Target: 2Fe-2S iron-sulfur cluster binding domain-containing protein, from Chitinophagaceae.

Target sequence: MYTIIVSFTDKKSPLQLKRIAAGQTLLEVLLNDDVNIRHDCGGVCHCTTCHIYIEKGGNFLEEPSKRETDFLKKVAQRKPESRLACQCLLLAGKGEITVRLPDGE

Starting binder, the first template: MSIEEELERLYEEAYRLVEQIERYADYFKYSLDEMLEDYRSGEKSAEKYRLRLVGMREVLAQLAAKAARRRAAQ

Every complex and every verdict on binding described here was computed from predicted structures; nothing was measured in the laboratory.

## Trial 1: E8D + L51F

What happens when the binder's E8, on helix 1, becomes aspartate while L51, on helix 3, becomes phenylalanine?

Result: The mutant is predicted to improve binding, and it becomes the template. Position 8 has no lasting contact with the target before or after. L51 sits against target A22, G23 and L91; F51 keeps all three and adds L89 and A92. Binder Y27 also shifts, gaining L31 but losing its contacts with E28, including a hydrogen bond. The larger, aromatic side chain probably suits this mostly nonpolar patch, though the two swaps were not tested apart.

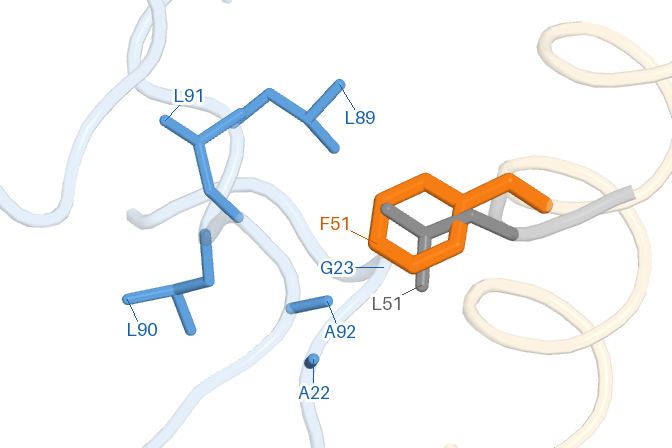
Close-up of L51F, with the old side chain in gray, the new one in orange and target residues A22, G23, L89, L90, L91 and A92 in blue. These views use one predicted model apiece and draw its polar contacts as dashes; the text follows the consensus of the predictions, so the two can differ.

## Trial 2: F28Q + R52H

Can the template take glutamine in place of F28 on helix 2, together with histidine in place of R52 on helix 3?

Result: This pair is computed to be strongly unfavorable, so the template stays. In the template, F28 lies against target E28, while R52 forms a salt bridge with E28, hydrogen-bonds to the backbone of G23 and rests on L89. The mutant's complex is not predicted reliably enough to read new contacts. Losing arginine's firm positive charge beside E28 may hurt, but F28Q could be equally responsible.

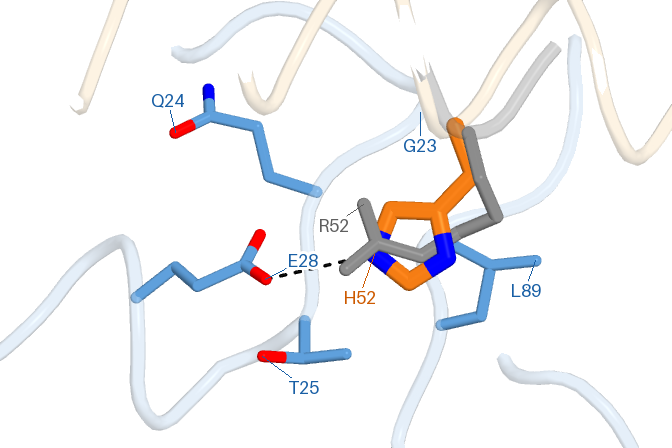
Close-up of R52H, with target residues G23, Q24, T25, E28 and L89.

## Trial 3: F28Y + K66Y

What if F28 stays aromatic but gains a hydroxyl, as tyrosine, while K66 near the end of helix 3 also becomes tyrosine?

Result: The mutant ranks far lower than the template, which is kept. F28 had been resting on target E28, and K66 had been hydrogen-bonding to the backbone of N32. Neither tyrosine can be placed with confidence against the target. K66Y removes a positive charge and a long, flexible chain, which may matter, but the pair does not show which swap does the damage.

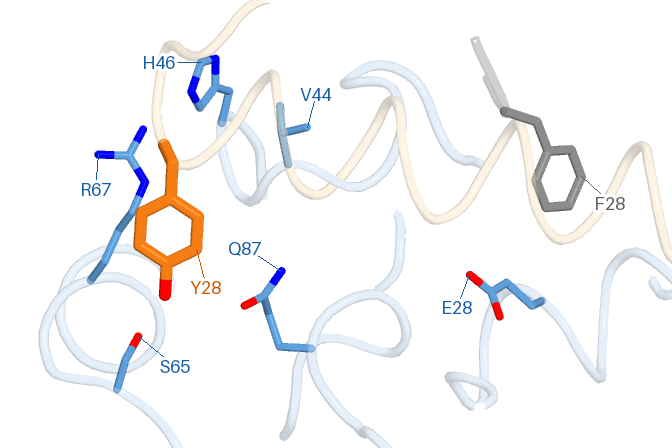
Close-up of F28Y, laid onto the earlier design's pose, with target residues E28, V44, H46, S65, R67 and Q87.

## Trial 4: Y24F + E34D

Does the template need the hydroxyl of Y24, in the loop before helix 2, and the full length of E34, on helix 2?

Result: By the score, the mutant is inferior to the template, and neither swap is kept. F24 still rests on target L31 and H39, as Y24 did, but the hydrogen bond to D34 is gone. D34 of the binder, one carbon shorter than glutamate, no longer reaches target V44. Y27 regains its contacts with E28, yet the ranking still falls. The missing hydroxyl is a likely contributor, though E34D changed alongside it.

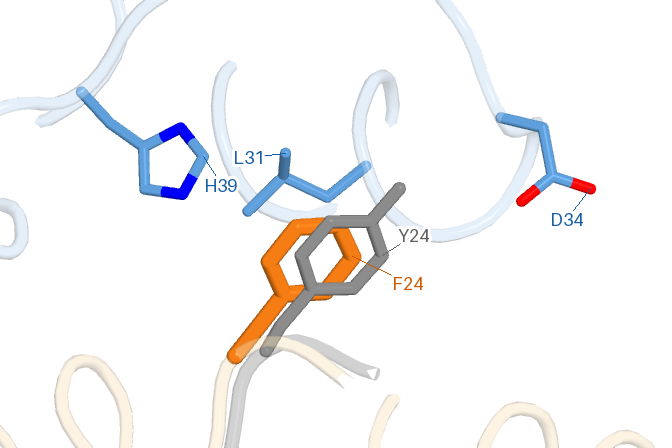
Close-up of Y24F, with target residues L31, D34 and H39.

## Trial 5: Y24F + G55Y

How does the same Y24F swap fare when G55, on helix 3, becomes a bulky tyrosine?

Result: Predicted binding is severely impaired, and the template is unchanged. Y24 had touched target L31 and H39 and hydrogen-bonded to D34; G55 had only grazed A22, G23 and Q24. No dependable arrangement emerges for the mutant. Glycine has no side chain, so a large ring at 55 may simply not fit so close to the target. Y24F is present too, so the blame cannot be assigned cleanly.

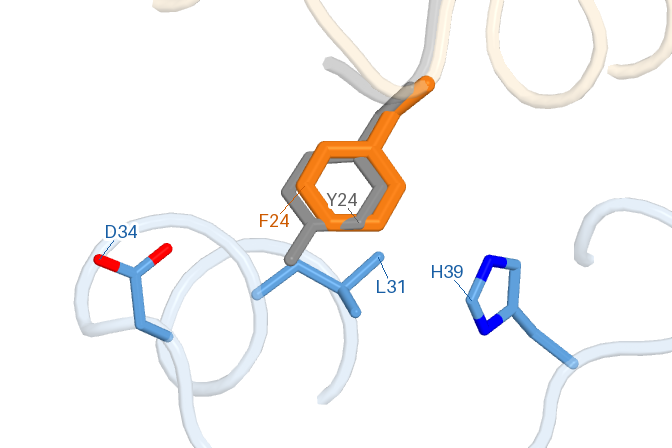
Close-up of Y24F in the mutant that also carries G55Y, with target residues L31, D34 and H39.

## Trial 6: Y24Q + Y27H

Can two polar side chains, glutamine at loop position 24 and histidine at position 27 on helix 2, stand in for two tyrosines?

Result: They are computed to be far less favorable than the template's pair, so both tyrosines remain. Q24 keeps target L31 but loses H39 and the hydrogen bond to D34. Y27 had covered L27, L31, G42 and G43; H27 touches only E28 and G42, with a hydrogen bond to the backbone of G42. The new bond does not make up for the rest, perhaps because both replacements are smaller and cover less surface. Their separate effects are unknown.

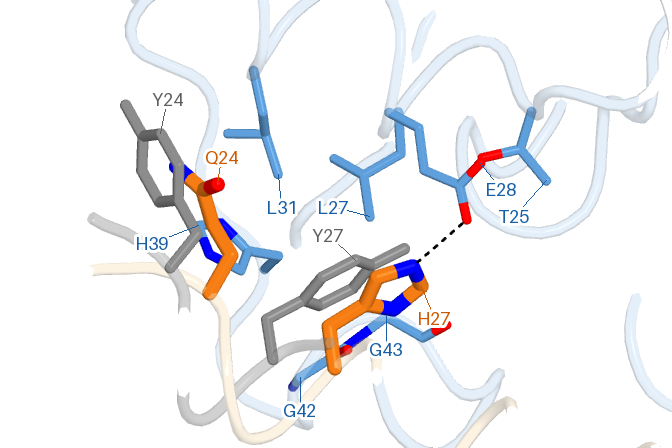
Close-up of Y27H and Y24Q, with target residues T25, L27, E28, L31, H39, G42 and G43.

## Trial 7: Y24H

What does histidine do at loop position 24 when nothing else changes?

Result: The swap is predicted to impair binding, and Y24 is retained. H24 still sits against target L31, but contact with H39 and the hydrogen bond to D34 both disappear. With only one change, the loss belongs to this position. An aromatic ring alone does not seem to be enough here; histidine is smaller than tyrosine and lacks its hydroxyl.

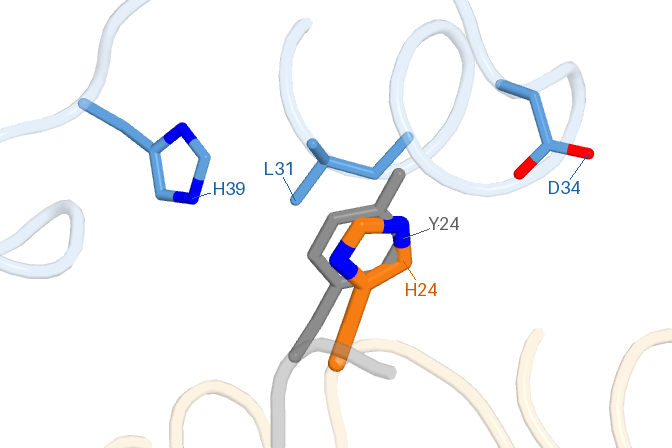
Close-up of Y24H, with target residues L31, D34 and H39.

## Trial 8: E34L + F51M

Would greasy, flexible side chains work at both E34 on helix 2 and F51 on helix 3?

Result: The mutant ranks far below the template, so neither swap carries forward. L34 keeps the contact with target V44 that E34 had. F51, however, spans A22, G23, L89, L91 and A92, whereas M51 holds only L89. Y24 also loses its hydrogen bond to D34. The lost coverage at 51 is the likelier cause, since methionine has no flat ring to spread over the patch, but E34L is not excluded.

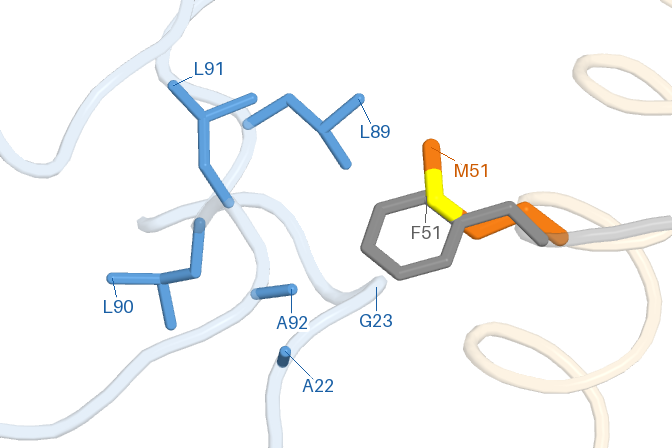
Close-up of F51M, with target residues A22, G23, L89, L90, L91 and A92.

## Trial 9: E34G + L63I

What if E34 is cut back to glycine on helix 2, while L63 on helix 3 becomes its isomer, isoleucine?

Result: The score hardly moves, and the template stays as it is. G34 gives up the contact with target V44, while I63 keeps the one L63 made with N32. Leucine and isoleucine are equally nonpolar and the same size, which fits the lack of change there. The contact at 34 appears to add little, unless the two swaps offset each other.

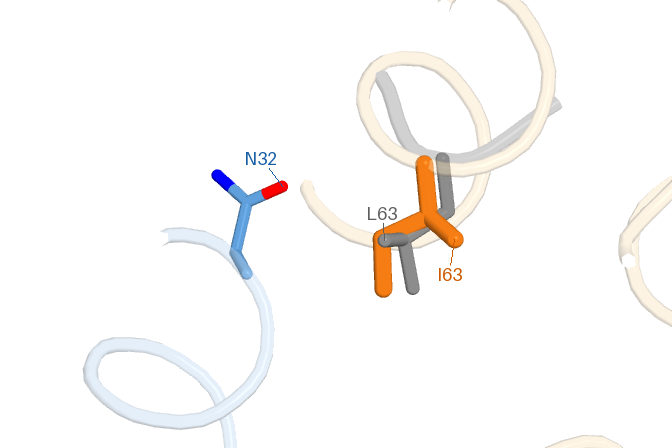
Close-up of L63I, with target residue N32.

## Trial 10: E12D

Does shortening E12, on helix 1, by one carbon make a difference?

Result: Predicted binding is essentially unchanged, and the swap is not adopted. Neither E12 nor D12 has a lasting contact with the target. The negative charge is also kept, so a flat outcome is unsurprising.

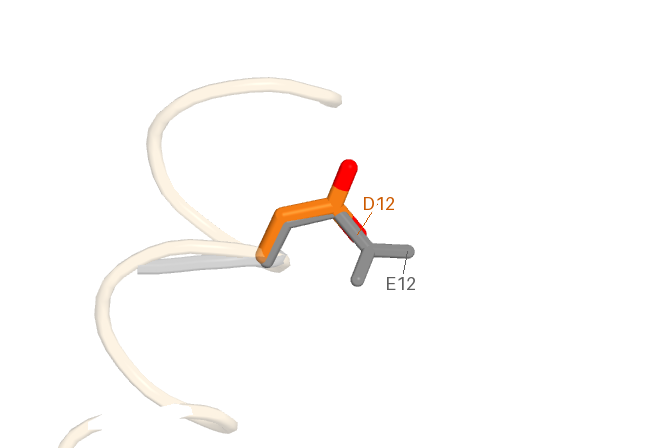
Close-up of E12D, where no target residue is close enough to be drawn.

## Trial 11: Q62S

What if Q62, on helix 3, is trimmed to the much smaller serine?

Result: The mutant is superior to the template by the score and replaces it. Both side chains hydrogen-bond to target N32, so the contacts do not explain the gain. What can be said is that a short polar group is sufficient to keep this bond, and because the swap was made alone, the improvement is its own.

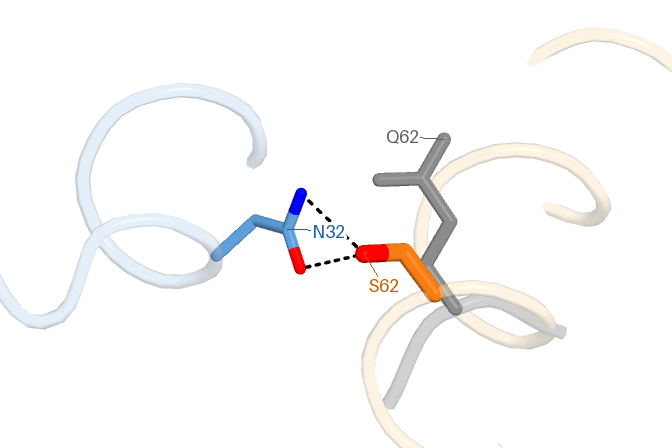
Close-up of Q62S, with target residue N32.

## Trial 12: E34R + V59M

Can the template accept a positive charge at 34, on helix 2, and a longer nonpolar side chain at 59, on helix 3?

Result: Together the swaps are computed to be highly unfavorable, and the template holds. R34 still touches target V44 but now lies near R67, which is also positive. M59 keeps V59's contacts with Q24, E28 and N32 and adds V29, and the backbone of binder G55 gains a hydrogen bond to Q24. More contacts, then, do not bring a better ranking. Repulsion between the two arginines may contribute, though V59M could be at fault as well.

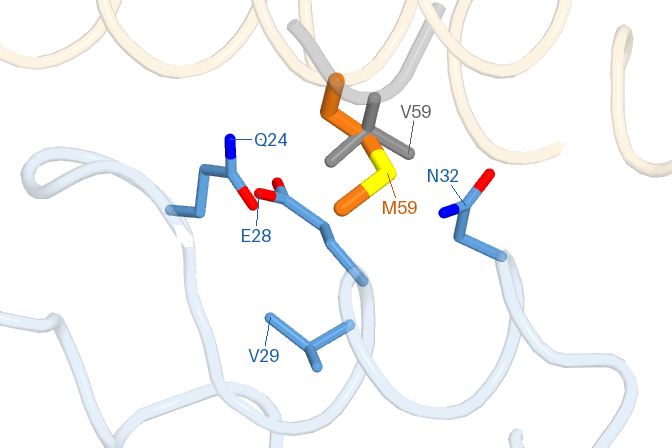
Close-up of V59M, with target residues Q24, E28, V29 and N32.

## Trial 13: Y30F + K48R

What follows if Y30 on helix 2 loses its hydroxyl and K48 on helix 3 becomes arginine?

Result: This mutant ranks higher than the template and takes its place. F30 rests on target G42 and V44 just as Y30 did, and R48 preserves the salt bridge with E62. The listed contacts are the same, so they do not show where the gain comes from or which swap supplies it. Phenylalanine's lower polarity may suit the spot beside V44.

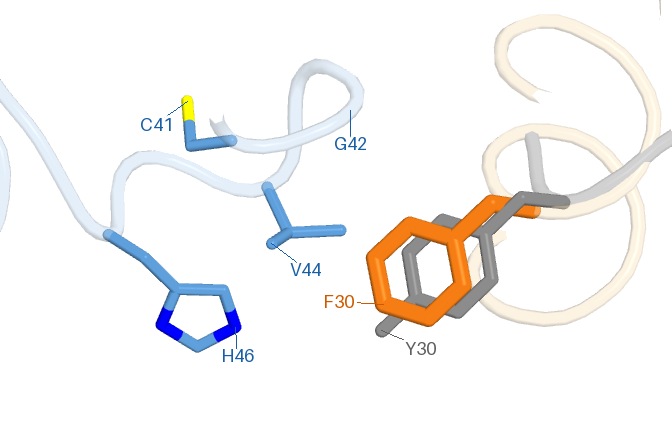
Close-up of Y30F, with target residues C41, G42, V44 and H46.

## Trial 14: Y24Q + F51D

How does the template respond to glutamine at loop position 24 and a negatively charged aspartate at 51, on helix 3?

Result: Binding is predicted to suffer badly, and both aromatic residues stay. Y24 had contacted target L31 and H39 and hydrogen-bonded to D34, while F51 had covered A22, G23, L89, L91 and A92. The mutant has no trustworthy placement on the target. A small charged group is probably a poor match for that largely nonpolar patch, although Y24Q may add to the loss.

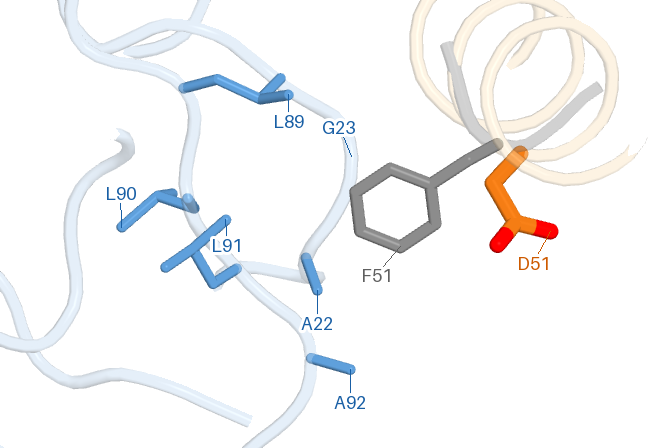
Close-up of F51D, with target residues A22, G23, L89, L90, L91 and A92.

## Trial 15: E58D + V59A

Can two neighbors on helix 3 both be shortened, E58 to aspartate and V59 to alanine?

Result: The mutant is far inferior by the score, and the template is kept. E58 only grazed target A21 and Q24, and D58 still brushes A21. V59 had rested on Q24, E28 and N32; A59 reaches Q24 alone. Alanine's smaller nonpolar surface is a plausible reason, but this pair alone does not separate the two swaps.

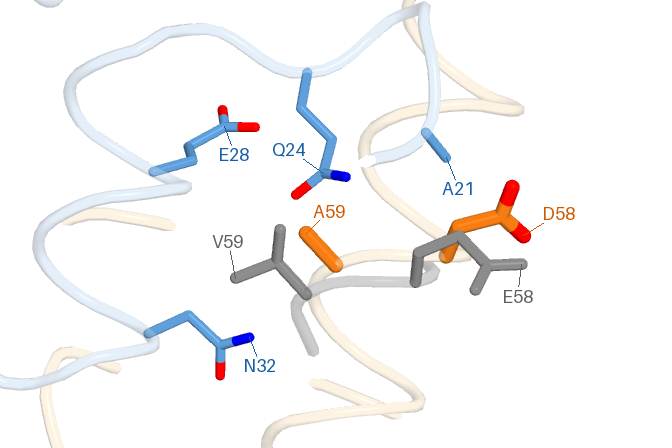
Close-up of V59A and E58D, with target residues A21, Q24, E28 and N32.

## Trial 16: M1Q + E58D

And if E58D returns, this time with M1, in the loop at the start of the chain, changed to glutamine?

Result: There is no real change in the ranking, and the template stands. Position 1 has no lasting target contact with either residue, and D58 keeps the light touch on target A21 and Q24. F51 loses A92, with no visible cost. E58D therefore looks harmless, which makes V59A the likelier culprit in the previous mutant.

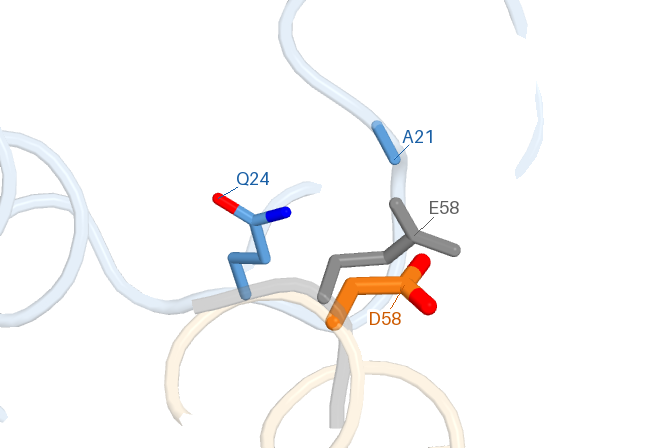
Close-up of E58D, with target residues A21 and Q24.

## The best design

Final sequence: MSIEEELDRLYEEAYRLVEQIERYADYFKFSLDEMLEDYRSGEKSAERYRFRLVGMREVLASLAAKAARRRAAQ

This is the template from trial 13. It carries E8D, L51F, Q62S, Y30F and K48R, and is predicted to bind far better than the starting design.

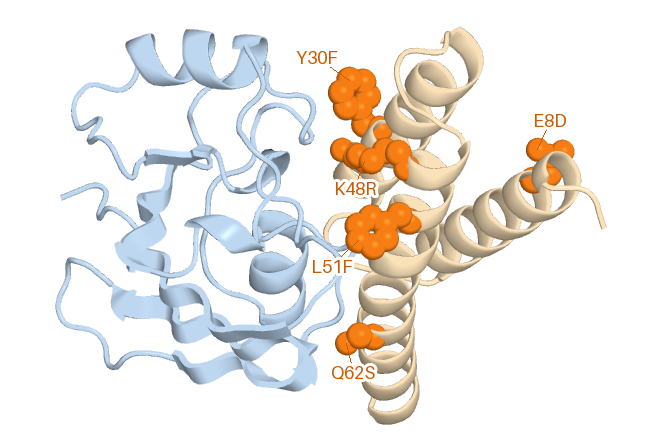
The whole final complex, with the target in pale blue, the binder in pale orange and the side chains that differ from the start as orange spheres.

## What this target wants from a binder

The predictions favor an aromatic anchor at 51, against target A22, G23, L89, L91 and A92. Phenylalanine ranks above leucine, and the mutants with methionine or aspartate there fall far behind, though every one of these swaps had a partner.

At 24 they favor tyrosine, which pairs a ring against L31 and H39 with a hydrogen bond to D34. Every mutant lacking it ranks lower, and histidine does so on its own. Tyrosine at 27 and phenylalanine at 28 also look worth keeping, though they were tested only in pairs.

On helix 3, valine at 59 seems well sized: the mutants with alanine and methionine both drop sharply, with the evidence clearer for alanine. Serine at 62 is enough to bond with N32, and 63 appears to accept either leucine or isoleucine. Positive side chains suit the acidic partners, with R48 facing E62 and R52 facing E28. K66, which bonds to the backbone of N32, is best left alone. Phenylalanine at 30 is compatible with G42 and V44.

The predictions advise against a charge in the patch under 51, bulk at G55 and, more tentatively, a positive charge at 34 near R67. Conservative swaps at positions with little or no contact, such as 12 and 58, change little.